# Substitutions in a minibinder against streptococcal flavin reductase

The target is a flavin reductase from Streptococcus.

Target sequence: MIREIPLEKAHRILALSSVTFVSSATEDDKNIMPAGWVGTVATDILSVIMDSANYTRKVMENSGYFVLQVPRASQSDLIVELAKSRHVHEDKLAKLSFFDPSNQGYPLLEDCLAWVVCEIIPEQRNQEVYDLFLGRIVAAWADDSVFRAGRWHLDQVDPQNRPVHYVAGGQFYQTGNGFQLADPFTAD

Starting minibinder: MEELRRRLERLEKRYAEIAEVMLRIMRKNGVADHLGGLGPEMISSLAVARYVEENPGDFEPDDLAEMQALVDIQLQIREQIRATTREIRARR

Predicted structure:
Amino acid sequence: MIREIPLEKAHRILALSSVTFVSSATEDDKNIMPAGWVGTVATDILSVIMDSANYTRKVMENSGYFVLQVPRASQSDLIVELAKSRHVHEDKLAKLSFFDPSNQGYPLLEDCLAWVVCEIIPEQRNQEVYDLFLGRIVAAWADDSVFRAGRWHLDQVDPQNRPVHYVAGGQFYQTGNGFQLADPFTAD
Amino acid sequence: MEELRRRLERLEKRYAEIAEVMLRIMRKNGVADHLGGLGPEMISSLAVARYVEENPGDFEPDDLAEMQALVDIQLQIREQIRATTREIRARR
């Protein structure tokens, strides 16, 4: 079931993914692309690097928001396909399905594991000099079969349905099983 | 307003086309993996420009010259995109 995540825990969806999909939409336009340079700045602030050539950058500058979504390993071919430029490959979105539990028009890609919507914090120097966008988390969801209570639960999940790590040159790694140490703050 | 938006679209398309050429040259020289991209949507033009400046020896000489020229053209287009975007916003 796709469930809402408490906003103060939403940043945790990025802990197991080195690649995301970044999407945005206006009434007239929509795009989605993979992004590997995504970060957590604070519990409620995420970052993404968006080059001037990225079609999605134009869309999110007009809409004022971006969506980050955690792909599953079975979507690795889609990561490669969506890396193609929308300026050159105008039909790359034709077979994709989007949804939005909030009915705000957010472009959440179906079949991902988790989603977070960020409103852009306008920081002109960051955006113009570093291509850096900061966003405040305003909504988040996850598939509760894999993410619940602010944590990933993957040990009994098929590896193809876990987050995936992209390194370089087409090299991907699957997410393995977890382990647990004693909490150092409650070791008594 | 429509003229400015058409200009912006042309600039953005030209920027992206140059990024495609630069990616092909980086692949030819065996260095595309250093930037971690799968395609133009995942490549930072700022990271490419920095790579070329810091690692000129990683390119064949003719390819280096072409990369340096393409980087310069992209930086000029980048400034034009910024200027056009500001003008569009000022007229809203």
């Amino acid at each position: 079931m796709i469930r809402e995540i408490p906003l103060e825990k939403a940043h945790r969806i990025l802990a197991l993914s080195s690649v995301t999909f970044v999407s945005s939409a206006t009434e007239d336009d929509k795009n989605i692309m993979p992004a590997g340079w995504v970060g957590t700045v604070a519990t409620d602030i995420l970052s993404v690097i968006m080059d001037s050539a990225n079609y999605t950058r134009k869309v999110m500058e007009n809409s004022g928001y971006f969506v980050l979504q955690v792909p599953r390993a079975s979507q690795s071919d889609l990561i490669v396909e969506l890396a193609k430029s929308r300026h050159v490959h105008e039909d790359k979105l034709a077979k994709l399905s989007f949804f939005d539990p909030s009915n705000q028009g957010y472009p959440l890609l179906e079949d991902c594991l988790a989603w977070v919507v960020c409103e852009i914090i306008p920081e002109q120097r960051n955006q113009e000099v570093y291509d850096l966008f900061l966003g405040r988390i305003v909504a988040a969801w996850a598939d509760d079969s894999v993410f619940r209570a602010g944590r990933w639960h993957l040990d009994q999940v098929d590896p193809q349905n876990r987050p995936v790590h992209y390194v370089a040159g087409g090299q991907f790694y699957q997410t393995g099983n977890g382990f647990q140490l004693a909490d150092p703050f409650t070791a008594d | 307003m429509e003229e400015l938006r058409r200009r912006l679209e042309r600039l953005e398309k030209r920027y992206a086309e140059i990024a495609e050429v630069m990616l092909r040259i980086m692949r030819k020289n065996g260095v595309a993996d250093h930037l971690g991209g799968l395609g133009p949507e995942m490549i930072s033009s700022l990271a490419v420009a920095r790579y070329v400046e810091e690692n000129p020896g990683d390119f064949e000489p003719d390819d280096l010259a072409e990369m340096q020229a393409l980087v310069d053209i992209q930086l000029q287009i980048r400034e034009q995109i910024r200027a056009t975007t500001r003008e569009i916003r000022a007229r809203r």

All structures and binding effects here are computed rather than measured, so they may not hold in an experiment.

## The central loop and helix 1

The first variant, E41R/M42G, comes out behind the starting design in the prediction. In the binder's central loop, Glu41 hydrogen-bonds to target Asn54 and the backbones of Ala83 and Arg86, while Met42 rests against target Pro34, Ala83 and Tyr166. The variant reverses one charge and removes a hydrophobic side chain, and it cannot be placed reliably on the target. Either substitution could be responsible.

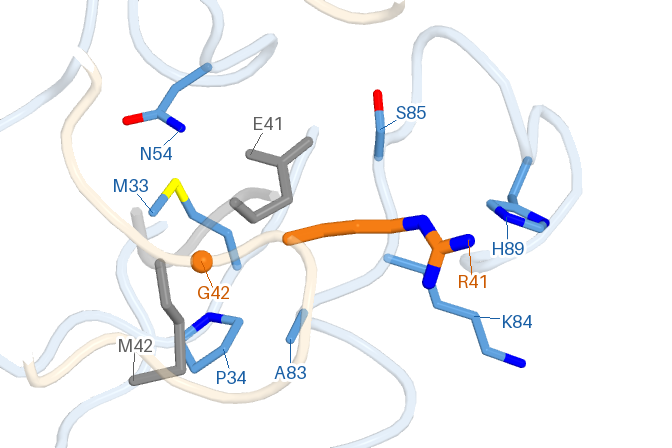
E41R/M42G is laid onto the starting pose near target Pro34, Asn54 and Ala83, with old side chains gray, new ones orange and target residues blue. Here and below, any dashes link polar atoms that lie close in one sampled model; a bond that most other predictions lack is treated as absent in the text.

E9D, in helix 1, is predicted to make little difference. Binder Glu9 only grazes target Lys58, whereas the shorter Asp9 forms a salt bridge with it. Surface ion pairs compete with water, which may explain the lack of benefit. The starting design remains the current lead.

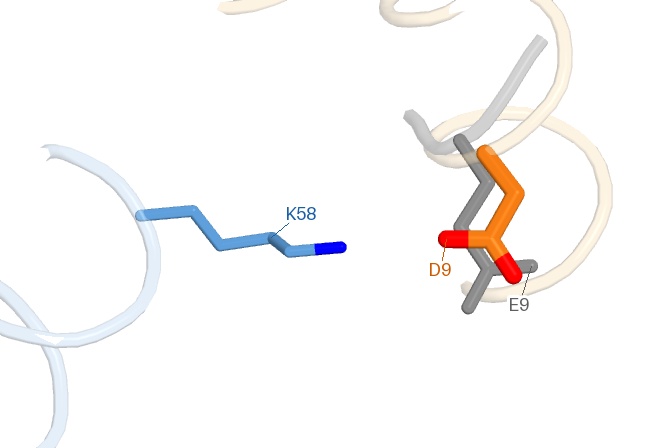
E9D is shown beside target Lys58.

## Around target Asp51 and Trp37

S45I, in helix 3, is computed to be favorable and becomes the current lead. Binder Ser45 hydrogen-bonds to target Asp51 through both side chain and backbone, and Ile45 keeps only the backbone bond. Meanwhile, binder Tyr15 shifts from target Ser52 to Asp51, and binder Glu12 reaches target His87. The hydroxyl appears dispensable, and the gain may come from these adjustments nearby.

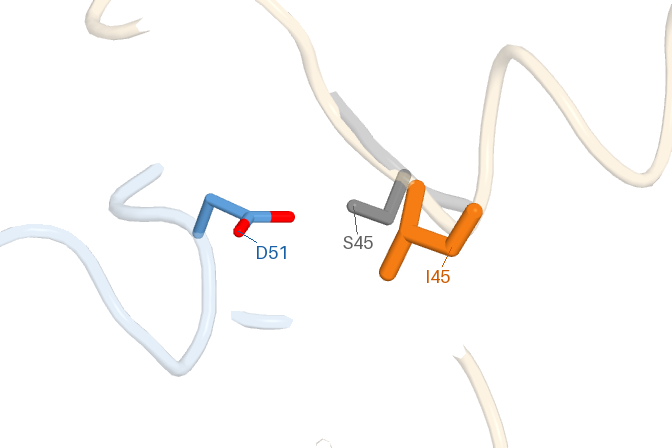
S45I is shown with target Asp51.

E9D/Y15A comes out ahead in the prediction, and both substitutions are carried forward. Asp9 again pairs with target Lys58. Ala15 gives up the tyrosine's contact with target Asp51 and hardly reaches Ala53, but other parts of helix 1 engage: Leu8 meets target Lys58, Lys13 meets target His87, and Glu12 hydrogen-bonds to that histidine. Removing the bulky ring may let the helix settle better, although Y15A is never tested alone.

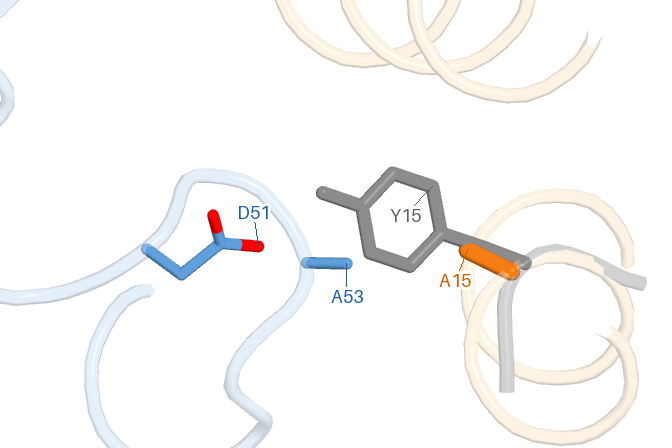
Y15A is shown near target Asp51 and Ala53.

The calculation disfavors R78K, in helix 4. Lysine keeps the salt bridge to target Asp131 and the contact with Ser52, but loses arginine's hydrogen bond to the backbone of target Glu128. Positive charge alone seems insufficient here, perhaps because arginine's broad guanidinium group can bridge partners that a lysine amine cannot.

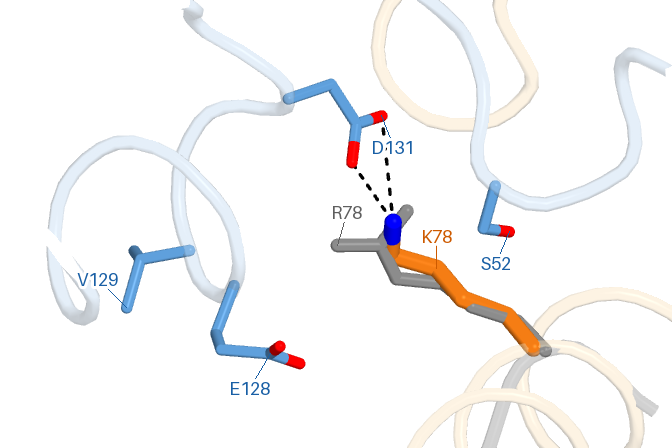
R78K is shown among target Ser52, Glu128, Val129 and Asp131.

A47L, in helix 3, is predicted to be harmful. Alanine and leucine both lie against target Trp37, so the larger side chain finds no new partner, and binder Leu38 and Arg89 lose contacts with target Ile79 and Glu61, respectively. The extra bulk may nudge the binder out of position.

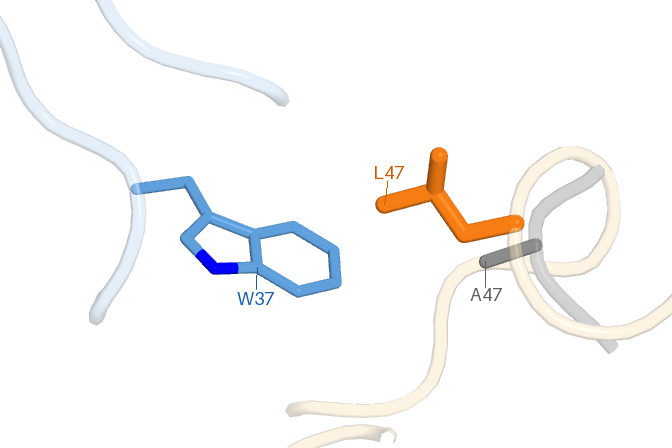
A47L is shown against target Trp37.

## The target loops at Ser85 and Gly169

A16D/L35V is predicted to be advantageous and becomes the current lead. Binder Ala16 only skims target Ser85, His87 and Val88, whereas Asp16 sits against Ser85 and hydrogen-bonds to it, a natural pairing for a carboxylate and a hydroxyl. In helix 2, Val35 loses leucine's faint contact with target Trp37. The contacts point toward Asp16, but this variant cannot separate the two substitutions.

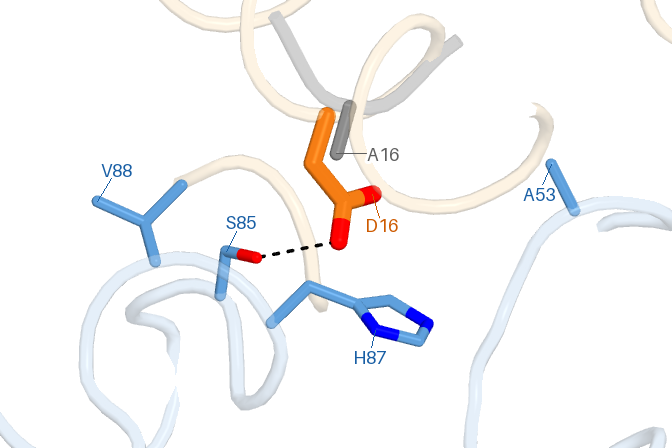
A16D is shown with target Ala53, Ser85, His87 and Val88.

D33E is predicted to be harmless, but brings no gain and is not kept. Asp33, in binder helix 2, hydrogen-bonds to the backbone of target Gly169, while the longer glutamate leans on neighboring Ala168 instead. The exchange appears to be roughly even.

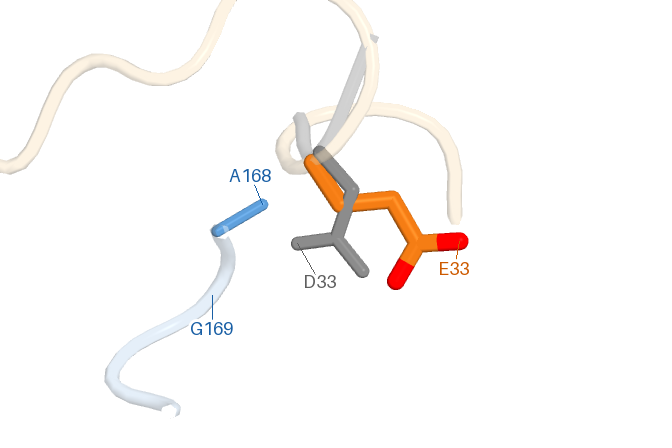
D33E is shown beside target Ala168 and Gly169.

L8D/G39Q comes out far behind in the prediction. Asp8 still touches target Lys58, and Gln39 reaches target Ala83 and Lys84 where glycine made little contact. However, binder Asp9 and Glu12 lose contacts with target Lys58 and form salt bridges with Arg86. Another acid may disturb helix 1, or the central loop may need glycine's flexibility.

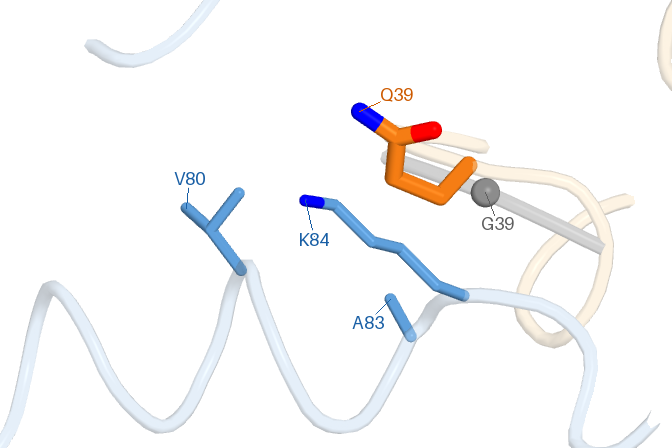
G39Q is shown near target Val80, Ala83 and Lys84.

The reversion D16A is computed to be strongly unfavorable. Alanine touches target His87 but cannot supply the hydrogen bond to Ser85, and binder Leu8, Asp9 and Glu12 also lose contacts. Because Val35 stays in place, this variant isolates the value of Asp16, which probably helps hold helix 1 along the target.

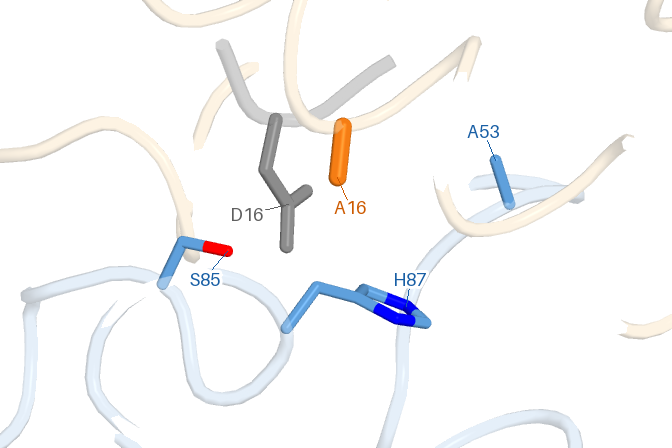
D16A is shown with target Ala53, Ser85 and His87.

## Helices 3 and 4, near target Ser52 and Tyr130

R78I is predicted to be very damaging. In the current lead, binder Arg78 forms a salt bridge with target Asp51, hydrogen-bonds to Ser52 and lies against Ser52 and Ala53. Isoleucine preserves the packing but neither polar interaction, which suggests that simply occupying this site is not enough.

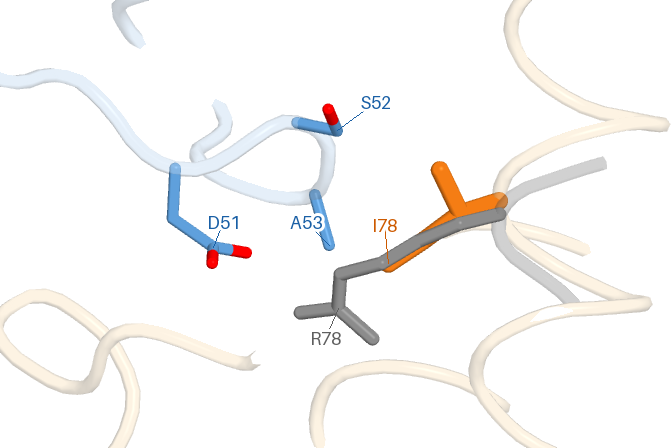
R78I is shown beside target Asp51, Ser52 and Ala53.

R78Q is also strongly disfavored by the calculation. Glutamine can hydrogen-bond to target Asp51, but it has no charge for a salt bridge, and it loses the hydrogen bond to target Ser52. Taken together, lysine, isoleucine and glutamine suggest that this position needs arginine's combination of charge, reach and hydrogen-bond donors.

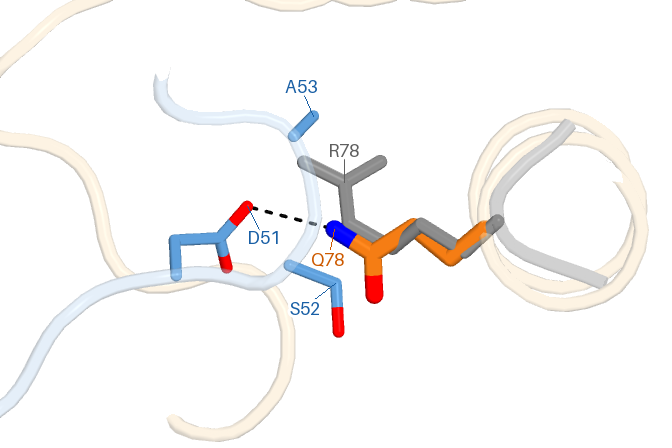
R78Q is shown with target Asp51, Ser52 and Ala53.

P40D/L46I falls far behind the current lead in the prediction. Binder Pro40, in the central loop, rests on target Ser85, and Leu46, in helix 3, rests on target Tyr130. The variant has no dependable modelled pose, so its contacts cannot explain the result. Losing proline's rigidity and adding a beta-branched residue to a helix are both plausible costs.

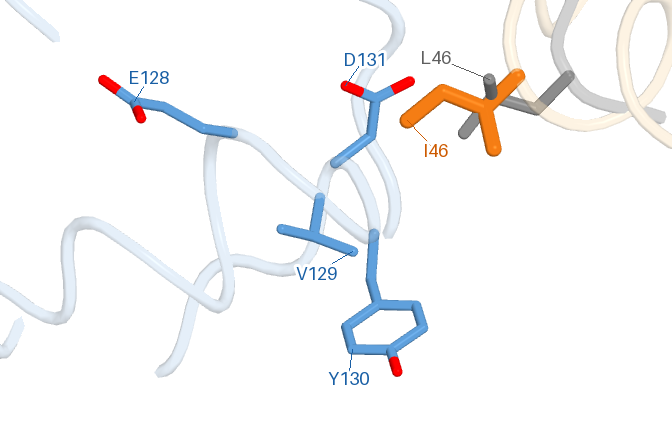
L46I is shown near target Glu128, Val129, Tyr130 and Asp131.

## The surfaces at target Ala83 and Lys58

P40G/E60D is computed to be highly unfavorable. Gly40 trades proline's contact with target Ser85 for a backbone hydrogen bond to Ala83, while binder Gly36 and Met42 both lose their hold on target Tyr166. Binder position 60 has no lasting target contact with either acid. A loosened central loop is therefore the likelier cause, though an effect of E60D on the fold cannot be excluded.

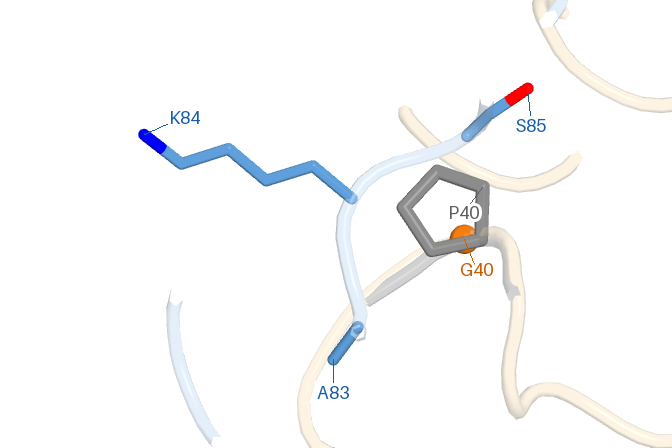
P40G is shown beside target Ala83, Lys84 and Ser85.

D9R/I43F is predicted to be tolerated, finishing about level, and the current lead stays. Arg9 keeps the contact with target His87 but loses the salt bridge to Lys58. In the central loop, Phe43 only brushes target Asp51 and Asn54, much as isoleucine brushed Asp51. Unless the two substitutions offset each other, neither position seems very demanding.

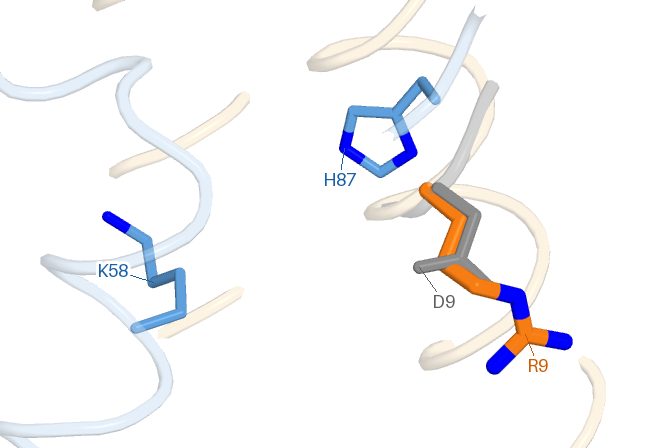
D9R is shown with target Lys58 and His87.

On its own, L8D is predicted to be very harmful. Asp8 retains leucine's contact with target Lys58 and even adds a salt bridge, while binder Arg89 loses its salt bridge to target Glu61. The contacts do not fully explain so large a drop. Leucine may suit the nonpolar stem of the lysine better than an acid placed close to binder Asp9 and Glu12. This substitution could also account for the L8D/G39Q result, leaving the effect of G39Q unknown.

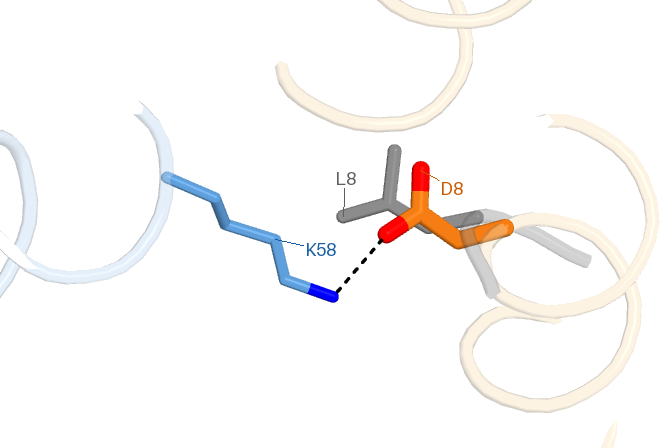
L8D is shown against target Lys58.

The calculation strongly disfavors E41Q/M42I. In the current lead, binder Glu41 forms a salt bridge with target Lys92 and hydrogen-bonds to Asn31 and the backbones of Ala83 and Arg86. Gln41 has only a contact with target Ser85 and a bond from its own backbone to target Asn54. Ile42 stays on target Pro34 but exchanges Tyr166 for Met33. Both the lost charge and the shorter, branched side chain may contribute.

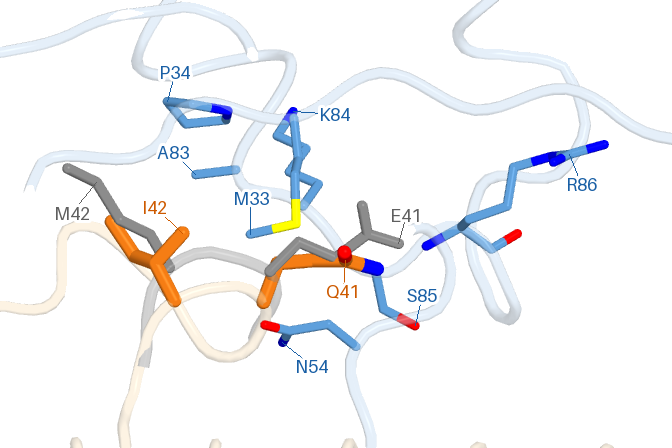
E41Q/M42I is shown among target Met33, Pro34, Asn54, Ala83, Ser85 and Arg86.

P40T/E41V comes out behind in the prediction. Both new residues make backbone hydrogen bonds to target Ala83, and Val41 nestles against target Met33, Ala83 and Ser85. However, proline's contact with Ser85 disappears, as do glutamate's polar links to target Asn31, Arg86 and Lys92. Binder Gly36 and Met42 again release target Tyr166. The new contacts apparently do not compensate, though neither substitution is isolated.

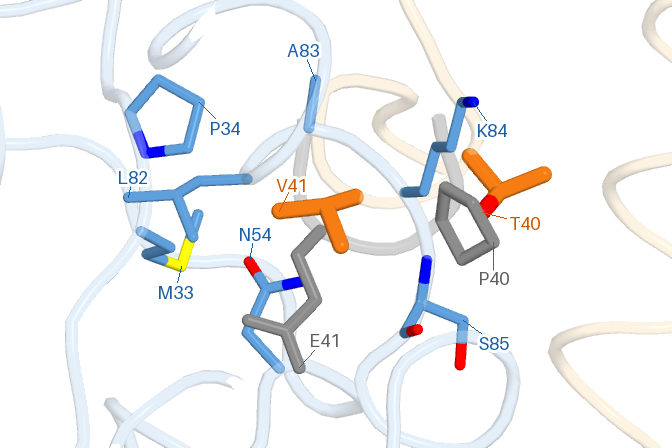
P40T/E41V is shown near target Met33, Asn54, Ala83 and Ser85.

## The whole interface

The best design of the series carries E9D/Y15A/A16D/L35V/S45I. It comes out far ahead of the start in the prediction, and its interface is modelled with confidence.

Final sequence: MEELRRRLDRLEKRADEIAEVMLRIMRKNGVADHVGGLGPEMISILAVARYVEENPGDFEPDDLAEMQALVDIQLQIREQIRATTREIRARR

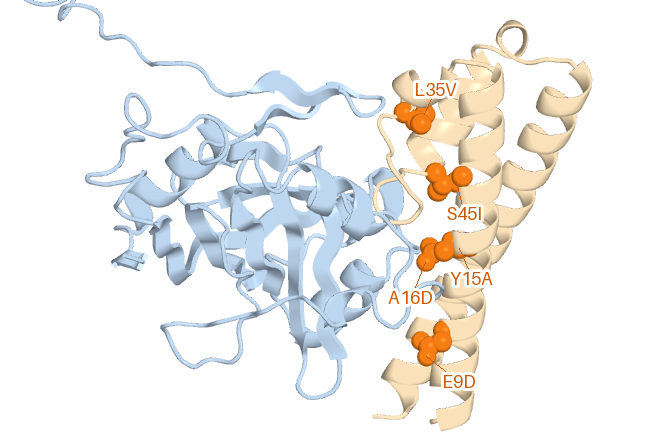
The final complex is shown with the target pale blue, the binder pale orange and the side chains that differ from the start as orange spheres.

The predictions most clearly favor three binder side chains, each tested by single substitution: a hydrophobic leucine at position 8 against target Lys58, an aspartate at 16 to hydrogen-bond with target Ser85, and an arginine at 78 to engage target Asp51 and Ser52. They also favor isoleucine over serine at 45 and a small residue at 47, beside target Trp37.

On the evidence of paired substitutions, the predictions prefer a small residue at binder position 15 and an intact Pro40, Glu41 and Met42 in the central loop. That loop supplies a rigid residue on target Ser85, an acid for target Asn31 and Lys92, and a flexible hydrophobic chain spanning target Pro34 and Tyr166. Binder positions 9, 33 and 43 appear more permissive.

The calculations argue against an acid at position 8, alanine at 16, added bulk at 47, replacing Arg78 even with lysine, and remodelling positions 40 to 42. They also show that an added salt bridge is no guarantee of progress: at target Lys58, one accompanies no predicted change and another a large predicted loss.